Mutations in a minibinder designed against a cbb3-type cytochrome c oxidase subunit

The target was subunit III of the cbb3-type cytochrome c oxidase from Betaproteobacteria.

Target sequence: MFIPKYKVLLKTIRYLVIFGICSSIHLVYALDNTSIEFGMDLFLNKANCQSCHGWSGDGRKTDNQMPDGANLRESALDRDMVVTAIKCGRPGNNMPAFDRLAYSDGRCYGLLKSQMSATPMPDPPATLQNREIEAIVDFLFAKVIKQGKMNQEKCVQFWGGNPPLCGLITQ

Starting binder sequence: NDKKKVKKYIKIFKDYFKFYEDGDSKISKKMKKKLKKYKKKFKKIYKKNSGNLKKLKKKFKKLFLKFIADLQADNKKRKKKQ

Co-folded model of the target and the binder:
Amino acid sequence: MFIPKYKVLLKTIRYLVIFGICSSIHLVYALDNTSIEFGMDLFLNKANCQSCHGWSGDGRKTDNQMPDGANLRESALDRDMVVTAIKCGRPGNNMPAFDRLAYSDGRCYGLLKSQMSATPMPDPPATLQNREIEAIVDFLFAKVIKQGKMNQEKCVQFWGGNPPLCGLITQ
Amino acid sequence: NDKKKVKKYIKIFKDYFKFYEDGDSKISKKMKKKLKKYKKKFKKIYKKNSGNLKKLKKKFKKLFLKFIADLQADNKKRKKKQ
């Protein structure tokens, strides 16, 4: 009877289980990092949130023709409030609504576009899918909201490198 | 069911007003006074209509449209001072 053969099989199964667990952990990390990186790209480019909020979300607009956005780094909003702000915008303010169906079926404050002719929502540069909005929110809570005042060290961490603009930060 | 729906609907507006109450948004001193008056009006509508979600929604919507018009006017006035 070959008992070492059975023990080798058990060890192989144990190593396969450990490999499976490690692979799952790496996949979870990859999805989290991918969501944050995807959200960062959307924030900076497709959604162009930086034009009003600044690249770091500090409320220092990057486009002089755009209105100043809120300082997101000091925001007290929870996740649900941030998601709502992106989907529905801020009626009476200059924050656009990014949900394609915002003000089409009452999902935003029970309002329809036809009821808001005196206070129209500004147009977004692009509409966003729910998964894109969730990615922006993942990025915001990972790198912007309640992350403190931007400085050189945080700039390097934010970009994952040391671009020249980080050298311009004196704090 | 109806209580849960009413609470969810009320939370949407409470969260909206919290943004201005916590000072995250710039509004004038005059608009802060109006915000307090609007909150009292929302509370009265809730007390009178908490058992009738349809009527509550209709009255809240009408009041909210007035509020966002005032907020827009306040934002325009503050921008002229820049």

All structures and effects on binding described here were computed from predicted complexes, and none was measured.

Trial 1. Ala69Asn replaced a small residue on helix 3 of the binder that only grazed Thr119 of the target. The mutant scored level with the starting design and was not kept. Asn69 packed more fully against Thr119, but this contact, apparently at the rim of the interface, seemed to add little.

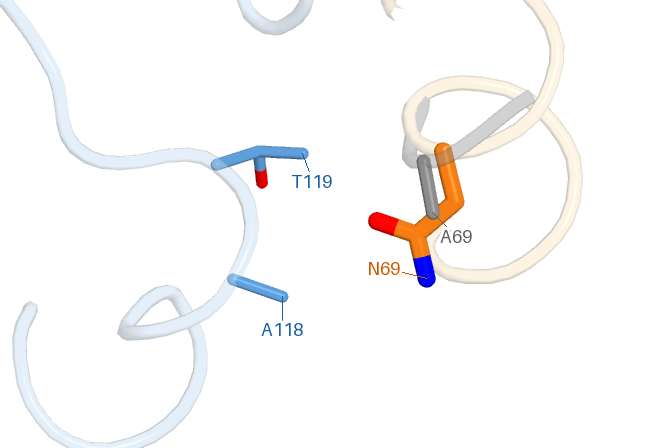
Ala69Asn beside target Ala118 and Thr119, with the old side chain in gray, the new one in orange and the target's residues in blue. Here and below, any dashes link polar atoms that lie close in one sampled model; some don't hold up in repeat predictions, and the text doesn't count them.

Trial 2. Ala69Lys put a long, positively charged side chain in place of the same alanine, at the edge of target Thr119. Binding was predicted to be essentially unchanged, and alanine stayed. Lys69 made only glancing contact with Thr119 and formed no salt bridge, suggesting that its charge was left to the solvent.

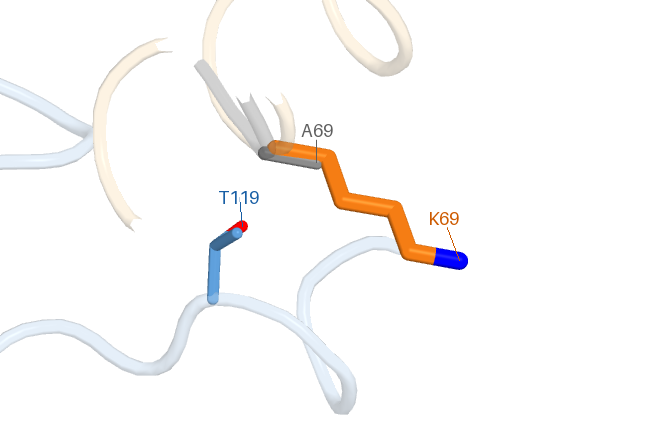
Ala69Lys beside target Thr119.

Trial 3. Ile12Leu moved the branch point of a hydrophobic side chain on binder helix 1 that lay against target Tyr109. The mutation was predicted to stabilize the complex, and this became the best design so far. Leu12 still packed on Tyr109, while binder Phe19 gained contact with target Ala85 and binder Ser25 formed a hydrogen bond to target Arg90. Leucine suits helices better than isoleucine does, and its shape may have let helix 1 settle more closely onto the target.

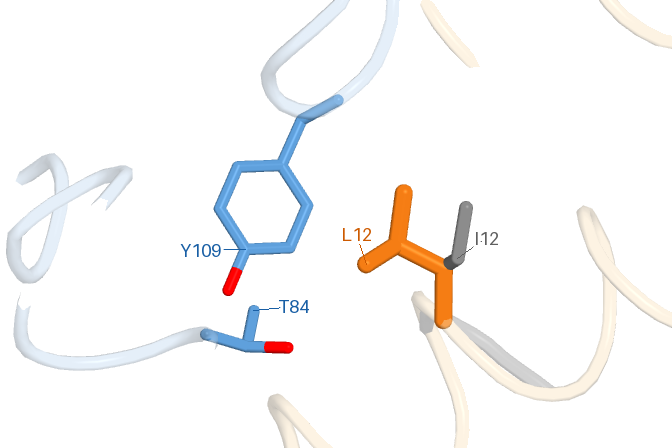
Ile12Leu with target Thr84 and Tyr109.

Trial 4. Leu65Tyr introduced a large, hydroxyl-bearing ring on binder helix 3, where leucine had packed against target Leu111. The mutant scored far below the best design so far and was discarded. Tyr65 lay against target Gln115 and hydrogen-bonded to its backbone, but no longer packed on Leu111. The new bond was probably a poor exchange for a close fit between two leucines.

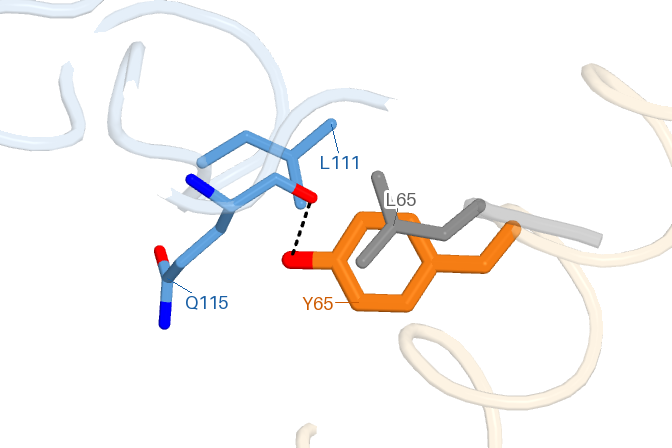
Leu65Tyr with target Leu111 and Gln115.

Trial 5. Lys8Met removed the charge from a helix 1 residue of the binder that had no consistent contact with the target. It was predicted to strengthen binding and was carried forward with Leu12. Met8 packed on target Met81 and Tyr109, and the binder shifted its position. Binder Tyr9 now hydrogen-bonded to the backbone of Tyr109, and binder Lys11 formed a salt bridge with target Asp78 and lay against Met81. In exchange, binder Phe13, Asp15 and Tyr16 lost their packing on target Tyr109, Met81 and Pro91, respectively. A flexible, nonpolar side chain probably suited this hydrophobic patch better than lysine, extending the interface along helix 1.

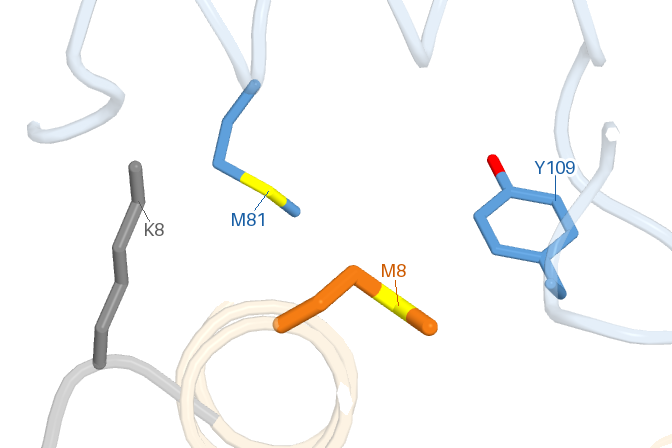
Lys8Met with target Met81 and Tyr109, the old binder superimposed on the new pose.

Trial 6. Tyr16Trp enlarged an aromatic residue on binder helix 1 that packed against target Arg90 and hydrogen-bonded to the backbone of target Pro91. Predicted binding weakened sharply, so tyrosine was retained. Trp16 packed on both Arg90 and Pro91 but lacked the hydrogen bond, and binder Leu12 lost contact with Arg90. The site seemed to need the tyrosine hydroxyl, and the wider ring may also have disturbed the neighboring packing.

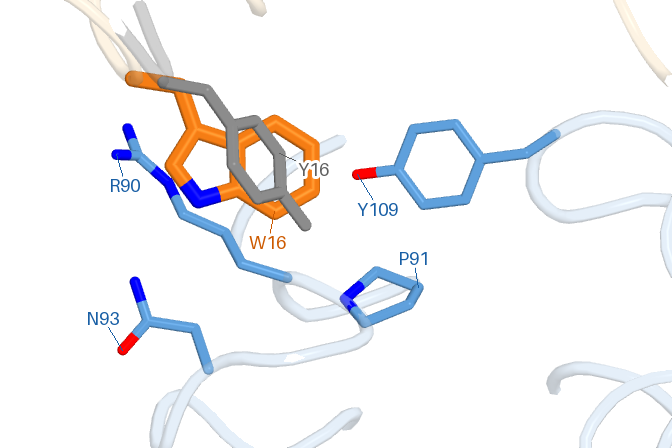
Tyr16Trp among target Arg90, Pro91, Asn93 and Tyr109.

Trial 7. Ile68Leu exchanged one isomer for another on binder helix 3, at a residue resting on target Pro91 and Thr119. The change was predicted to destabilize the complex severely and was dropped. Leu68 touched the same target residues, although binder Leu12 again lost its packing on target Arg90. These contacts did not account for so large an effect. The site may depend on the β-branched shape of isoleucine, even though the same exchange had been favorable at binder position 12.

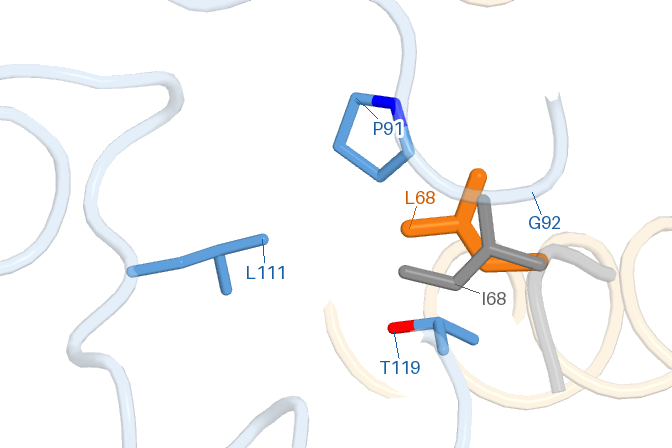
Ile68Leu among target Pro91, Gly92, Leu111 and Thr119.

Trial 8. Leu65Phe placed a purely nonpolar ring at the binder position that packed on target Leu111. This design scored below the best so far and was set aside, though the deficit was smaller than with tyrosine. Phe65 likewise lay against target Gln115 instead of Leu111. Binder Lys61 also lost contact with Leu111, and binder Tyr20 lost a hydrogen bond to target Asn93. Since both rings left Leu111, aromatic bulk seemed ill suited to this position, with or without a hydroxyl.

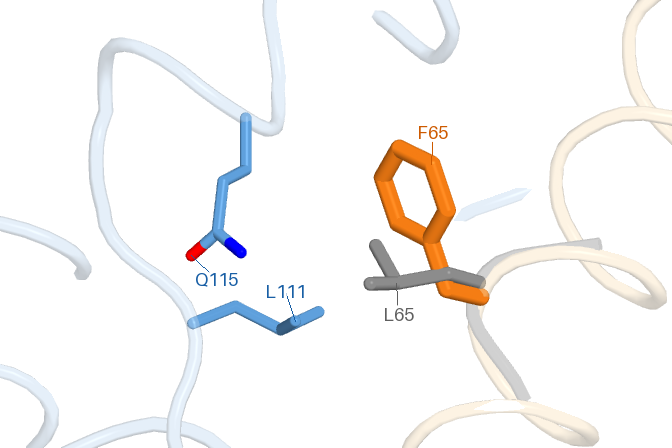
Leu65Phe with target Leu111 and Gln115.

Trial 9. Ala69Thr added a small, branched, polar side chain where the binder's alanine now brushed target Ala118 and Thr119. No appreciable change in stability was predicted, and the mutation was not adopted. Thr69 touched both residues just as lightly. Together with the asparagine and lysine variants, this suggested a peripheral position with little preference for size or charge.

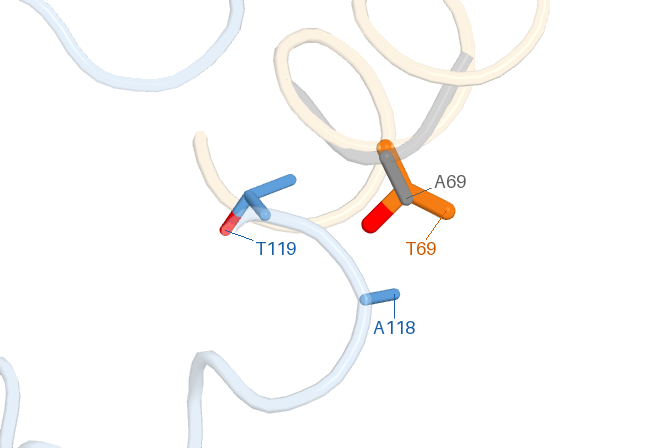
Ala69Thr beside target Ala118 and Thr119.

Trial 10. Leu12His substituted a polar ring for the binder leucine that packed on target Arg90 and Tyr109. The mutant fell far below the best design so far in score and was not kept. His12 retained Tyr109 but lost Arg90. Binder Lys11 switched its salt bridge from target Asp78 to Asp80, binder Asp15 moved from target Leu77 to Met81, and binder Tyr16 gained contact with Tyr109. The flat, polar imidazole probably could not fill the space as leucine had, and the rearranged contacts did not appear to compensate.

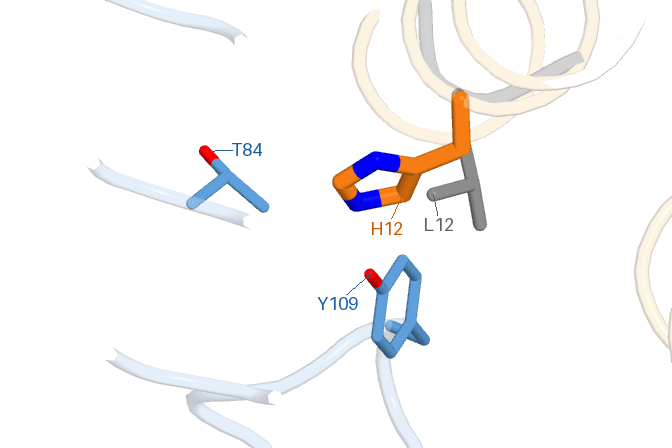
Leu12His with target Thr84 and Tyr109, the old binder superimposed on the new pose.

Trial 11. Tyr16Gln replaced the binder ring that lay on target Arg90 and bonded to the Pro91 backbone with a flexible amide. It was predicted to weaken binding greatly, and Tyr16 remained. Gln16 only skimmed target Arg90 and Tyr109, and the binder moved. Binder Tyr9 lost its hydrogen bond to Tyr109, while binder Leu12 and Lys61 came away from target Arg90 and Leu111, respectively. Neither tryptophan nor glutamine reproduced the bond to Pro91, suggesting that the site needed both the ring of tyrosine and its precisely placed hydroxyl.

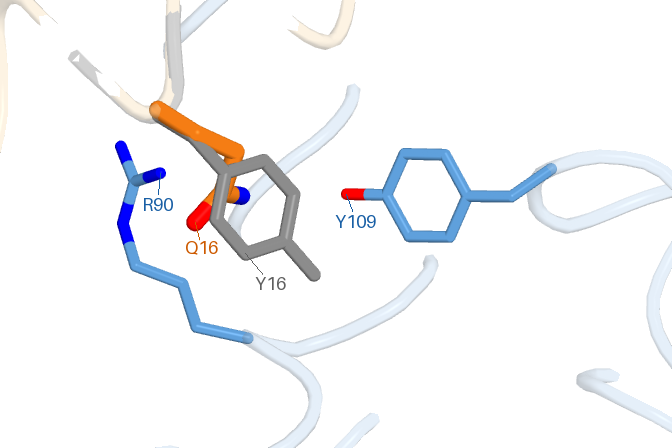
Tyr16Gln with target Arg90 and Tyr109, the old binder superimposed on the new pose.

Trial 12. Tyr9Gln altered the helix 1 residue of the binder that hydrogen-bonded to the backbone of target Tyr109. The complex was predicted to be much less stable, and the mutation was discarded. Gln9 made no lasting target contact, and the binding pose changed. Binder Met8 left Tyr109, and binder Lys11 lost both target Asp78 and Met81. Binder Asp15 returned to Met81, and binder Tyr16 to target Pro91 and Tyr109, as in the starting design. Tyr9 therefore seemed to help hold the arrangement that had appeared with Met8, perhaps through a reach and rigidity that glutamine lacks.

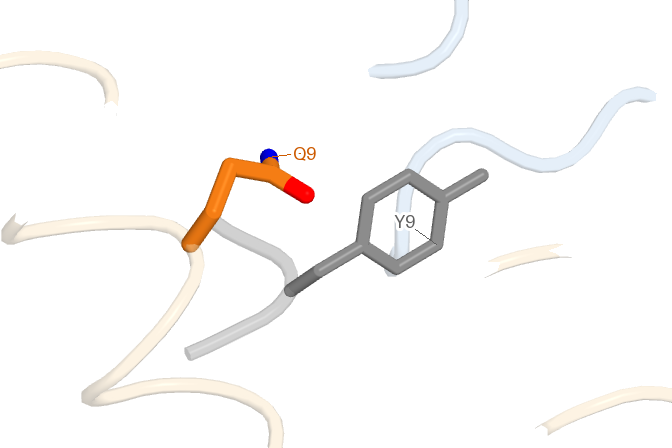
Tyr9Gln, with the old binder superimposed on the new pose and no target residue near enough to be drawn.

Trial 13. Asp15Glu lengthened an acidic side chain on binder helix 1 that packed on target Leu77 and formed a salt bridge with target Arg90. The variant scored below the best design so far, so aspartate was kept. Glu15 still touched Leu77, but the salt bridge was gone. The extra methylene probably carried the carboxylate out of position, so that preserving the charge was not enough.

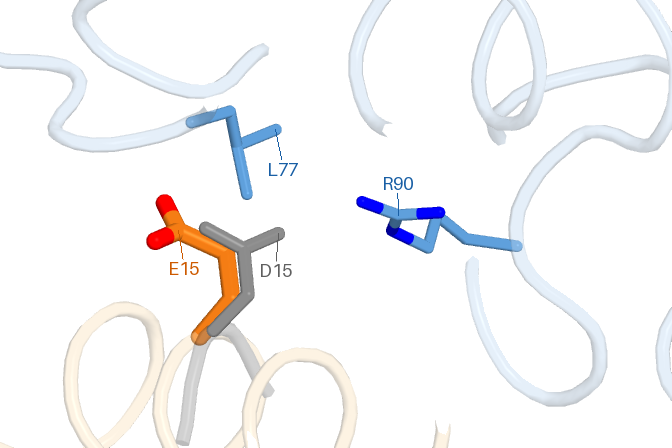
Asp15Glu with target Leu77 and Arg90.

Trial 14. Ile68Tyr put a bulky ring in place of the binder isoleucine seated on target Pro91 and Thr119. The design scored far below the best so far and was abandoned. Its placement on the target was too uncertain for contacts to be assigned. Crowding was a plausible cause, since even leucine had been poorly tolerated here, but this could not be confirmed from the structure.

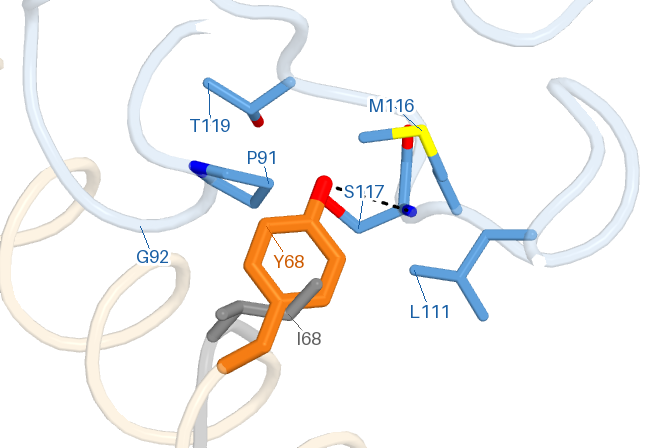
Ile68Tyr among target Pro91, Gly92, Leu111, Met116, Ser117 and Thr119.

Trial 15. Asn75Tyr enlarged a residue further along binder helix 3 that made only faint contact with target Gly92 and Asn94. The mutation was predicted to stabilize the complex and joined Met8 and Leu12 in the best design so far. Tyr75 packed on Asn94. On helix 1, binder Tyr16 and Phe19 gained contact with target Asn93, and Phe19 also reached target Asp68. The longer side chain probably bridged a gap that asparagine had left open, offering a flat surface to this polar loop and perhaps helping helix 1 sit against it too.

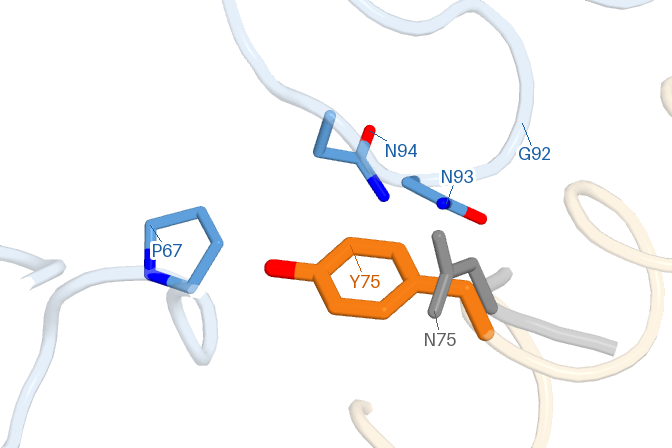
Asn75Tyr with target Pro67, Gly92, Asn93 and Asn94.

Trial 16. Leu12Tyr introduced a large aromatic side chain where the binder's leucine now nestled among target Met81, Arg90 and Tyr109. A large loss of binding strength was predicted, and leucine stayed. Tyr12 kept only Tyr109. Binder Met8 lost Tyr109, binder Tyr16 lost target Asn93, and binder Lys18 gave up a hydrogen bond to the backbone of target Glu74 while gaining contact with target Ala76. Binder Lys11 paired with target Asp80 and binder Asp15 touched Met81, as they had with histidine. Both rings seemed a poor match for a space that accommodated a compact aliphatic group.

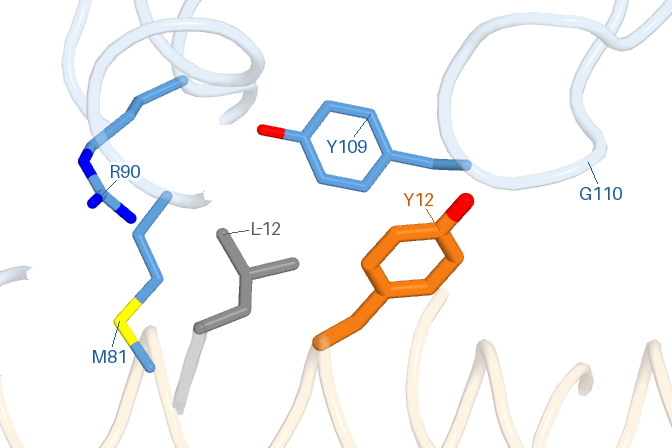
Leu12Tyr among target Met81, Arg90, Tyr109 and Gly110.

Trial 17. Leu12Gln placed a polar side chain of similar size at the same binder position, between target Met81, Arg90 and Tyr109. This was predicted to destabilize the complex strongly and was not retained. Gln12 packed on Tyr109 and hydrogen-bonded to the backbones of target Arg107 and Tyr109, but lost Met81 and Arg90 as the binder was repositioned. Binder Tyr9 traded its hydrogen bond to Tyr109 for packing, binder Met8 left Tyr109, and the salt bridge from binder Lys11 to target Asp78 broke. Binder Phe13 and Asp15 gained contact with Tyr109 and Met81, respectively. Size alone was thus unlikely to explain the preference for leucine, and the new hydrogen bonds apparently could not replace its nonpolar packing.

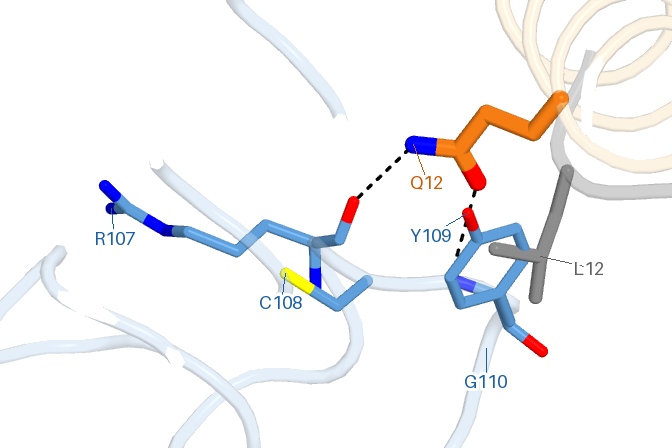
Leu12Gln with target Arg107, Cys108, Tyr109 and Gly110, the old binder superimposed on the new pose.

The best design overall was Lys8Met/Ile12Leu/Asn75Tyr. It scored far above the starting design, and its interface was predicted with confidence.

Final binder sequence: NDKKKVKMYIKLFKDYFKFYEDGDSKISKKMKKKLKKYKKKFKKIYKKNSGNLKKLKKKFKKLFLKFIADLQADYKKRKKKQ

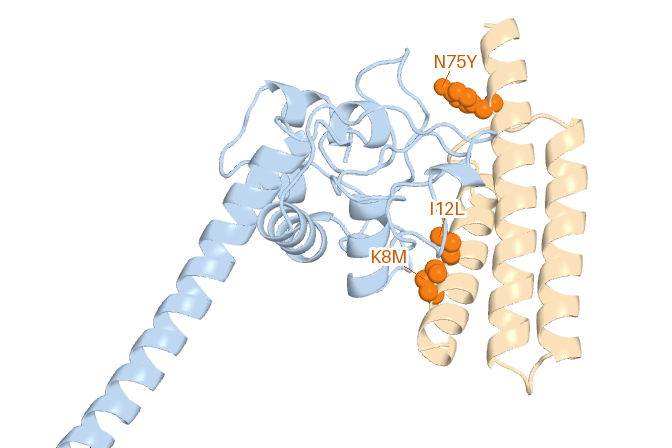
The final complex, with the target in pale blue, the binder in pale orange and the side chains that differ from the start as orange spheres.

The predictions favored a binder that laid two helices across a target surface made mostly of loops. On helix 1, they favored nonpolar, aliphatic side chains against target Met81 and Tyr109: methionine at position 8 and leucine at position 12, which also packed on target Arg90. Around these, they favored polar groups of the right reach, with binder Tyr9 and Tyr16 bonding to the target backbone at Tyr109 and Pro91, and binder Asp15 pairing with Arg90. Binder Lys11, Phe19, Tyr20 and Phe64 also lay in the modelled interface but were never varied, and neither was binder Asp22, which sat near the like charge of target Glu74.

On helix 3, the predictions favored leucine at position 65 against target Leu111, isoleucine at 68 against target Pro91 and Thr119, and tyrosine at 75 against target Asn94, while position 69 tolerated every residue tried. They argued against rings at binder positions 12, 65 and 68, polar residues at 12, and giving up hydrophobic packing for a new hydrogen bond. Even conservative replacements of binder Asp15, Tyr16 and Ile68 were predicted to weaken binding. Added nonpolar surface was favored instead at positions 8 and 75, where the earlier side chains had made little or no contact with the target.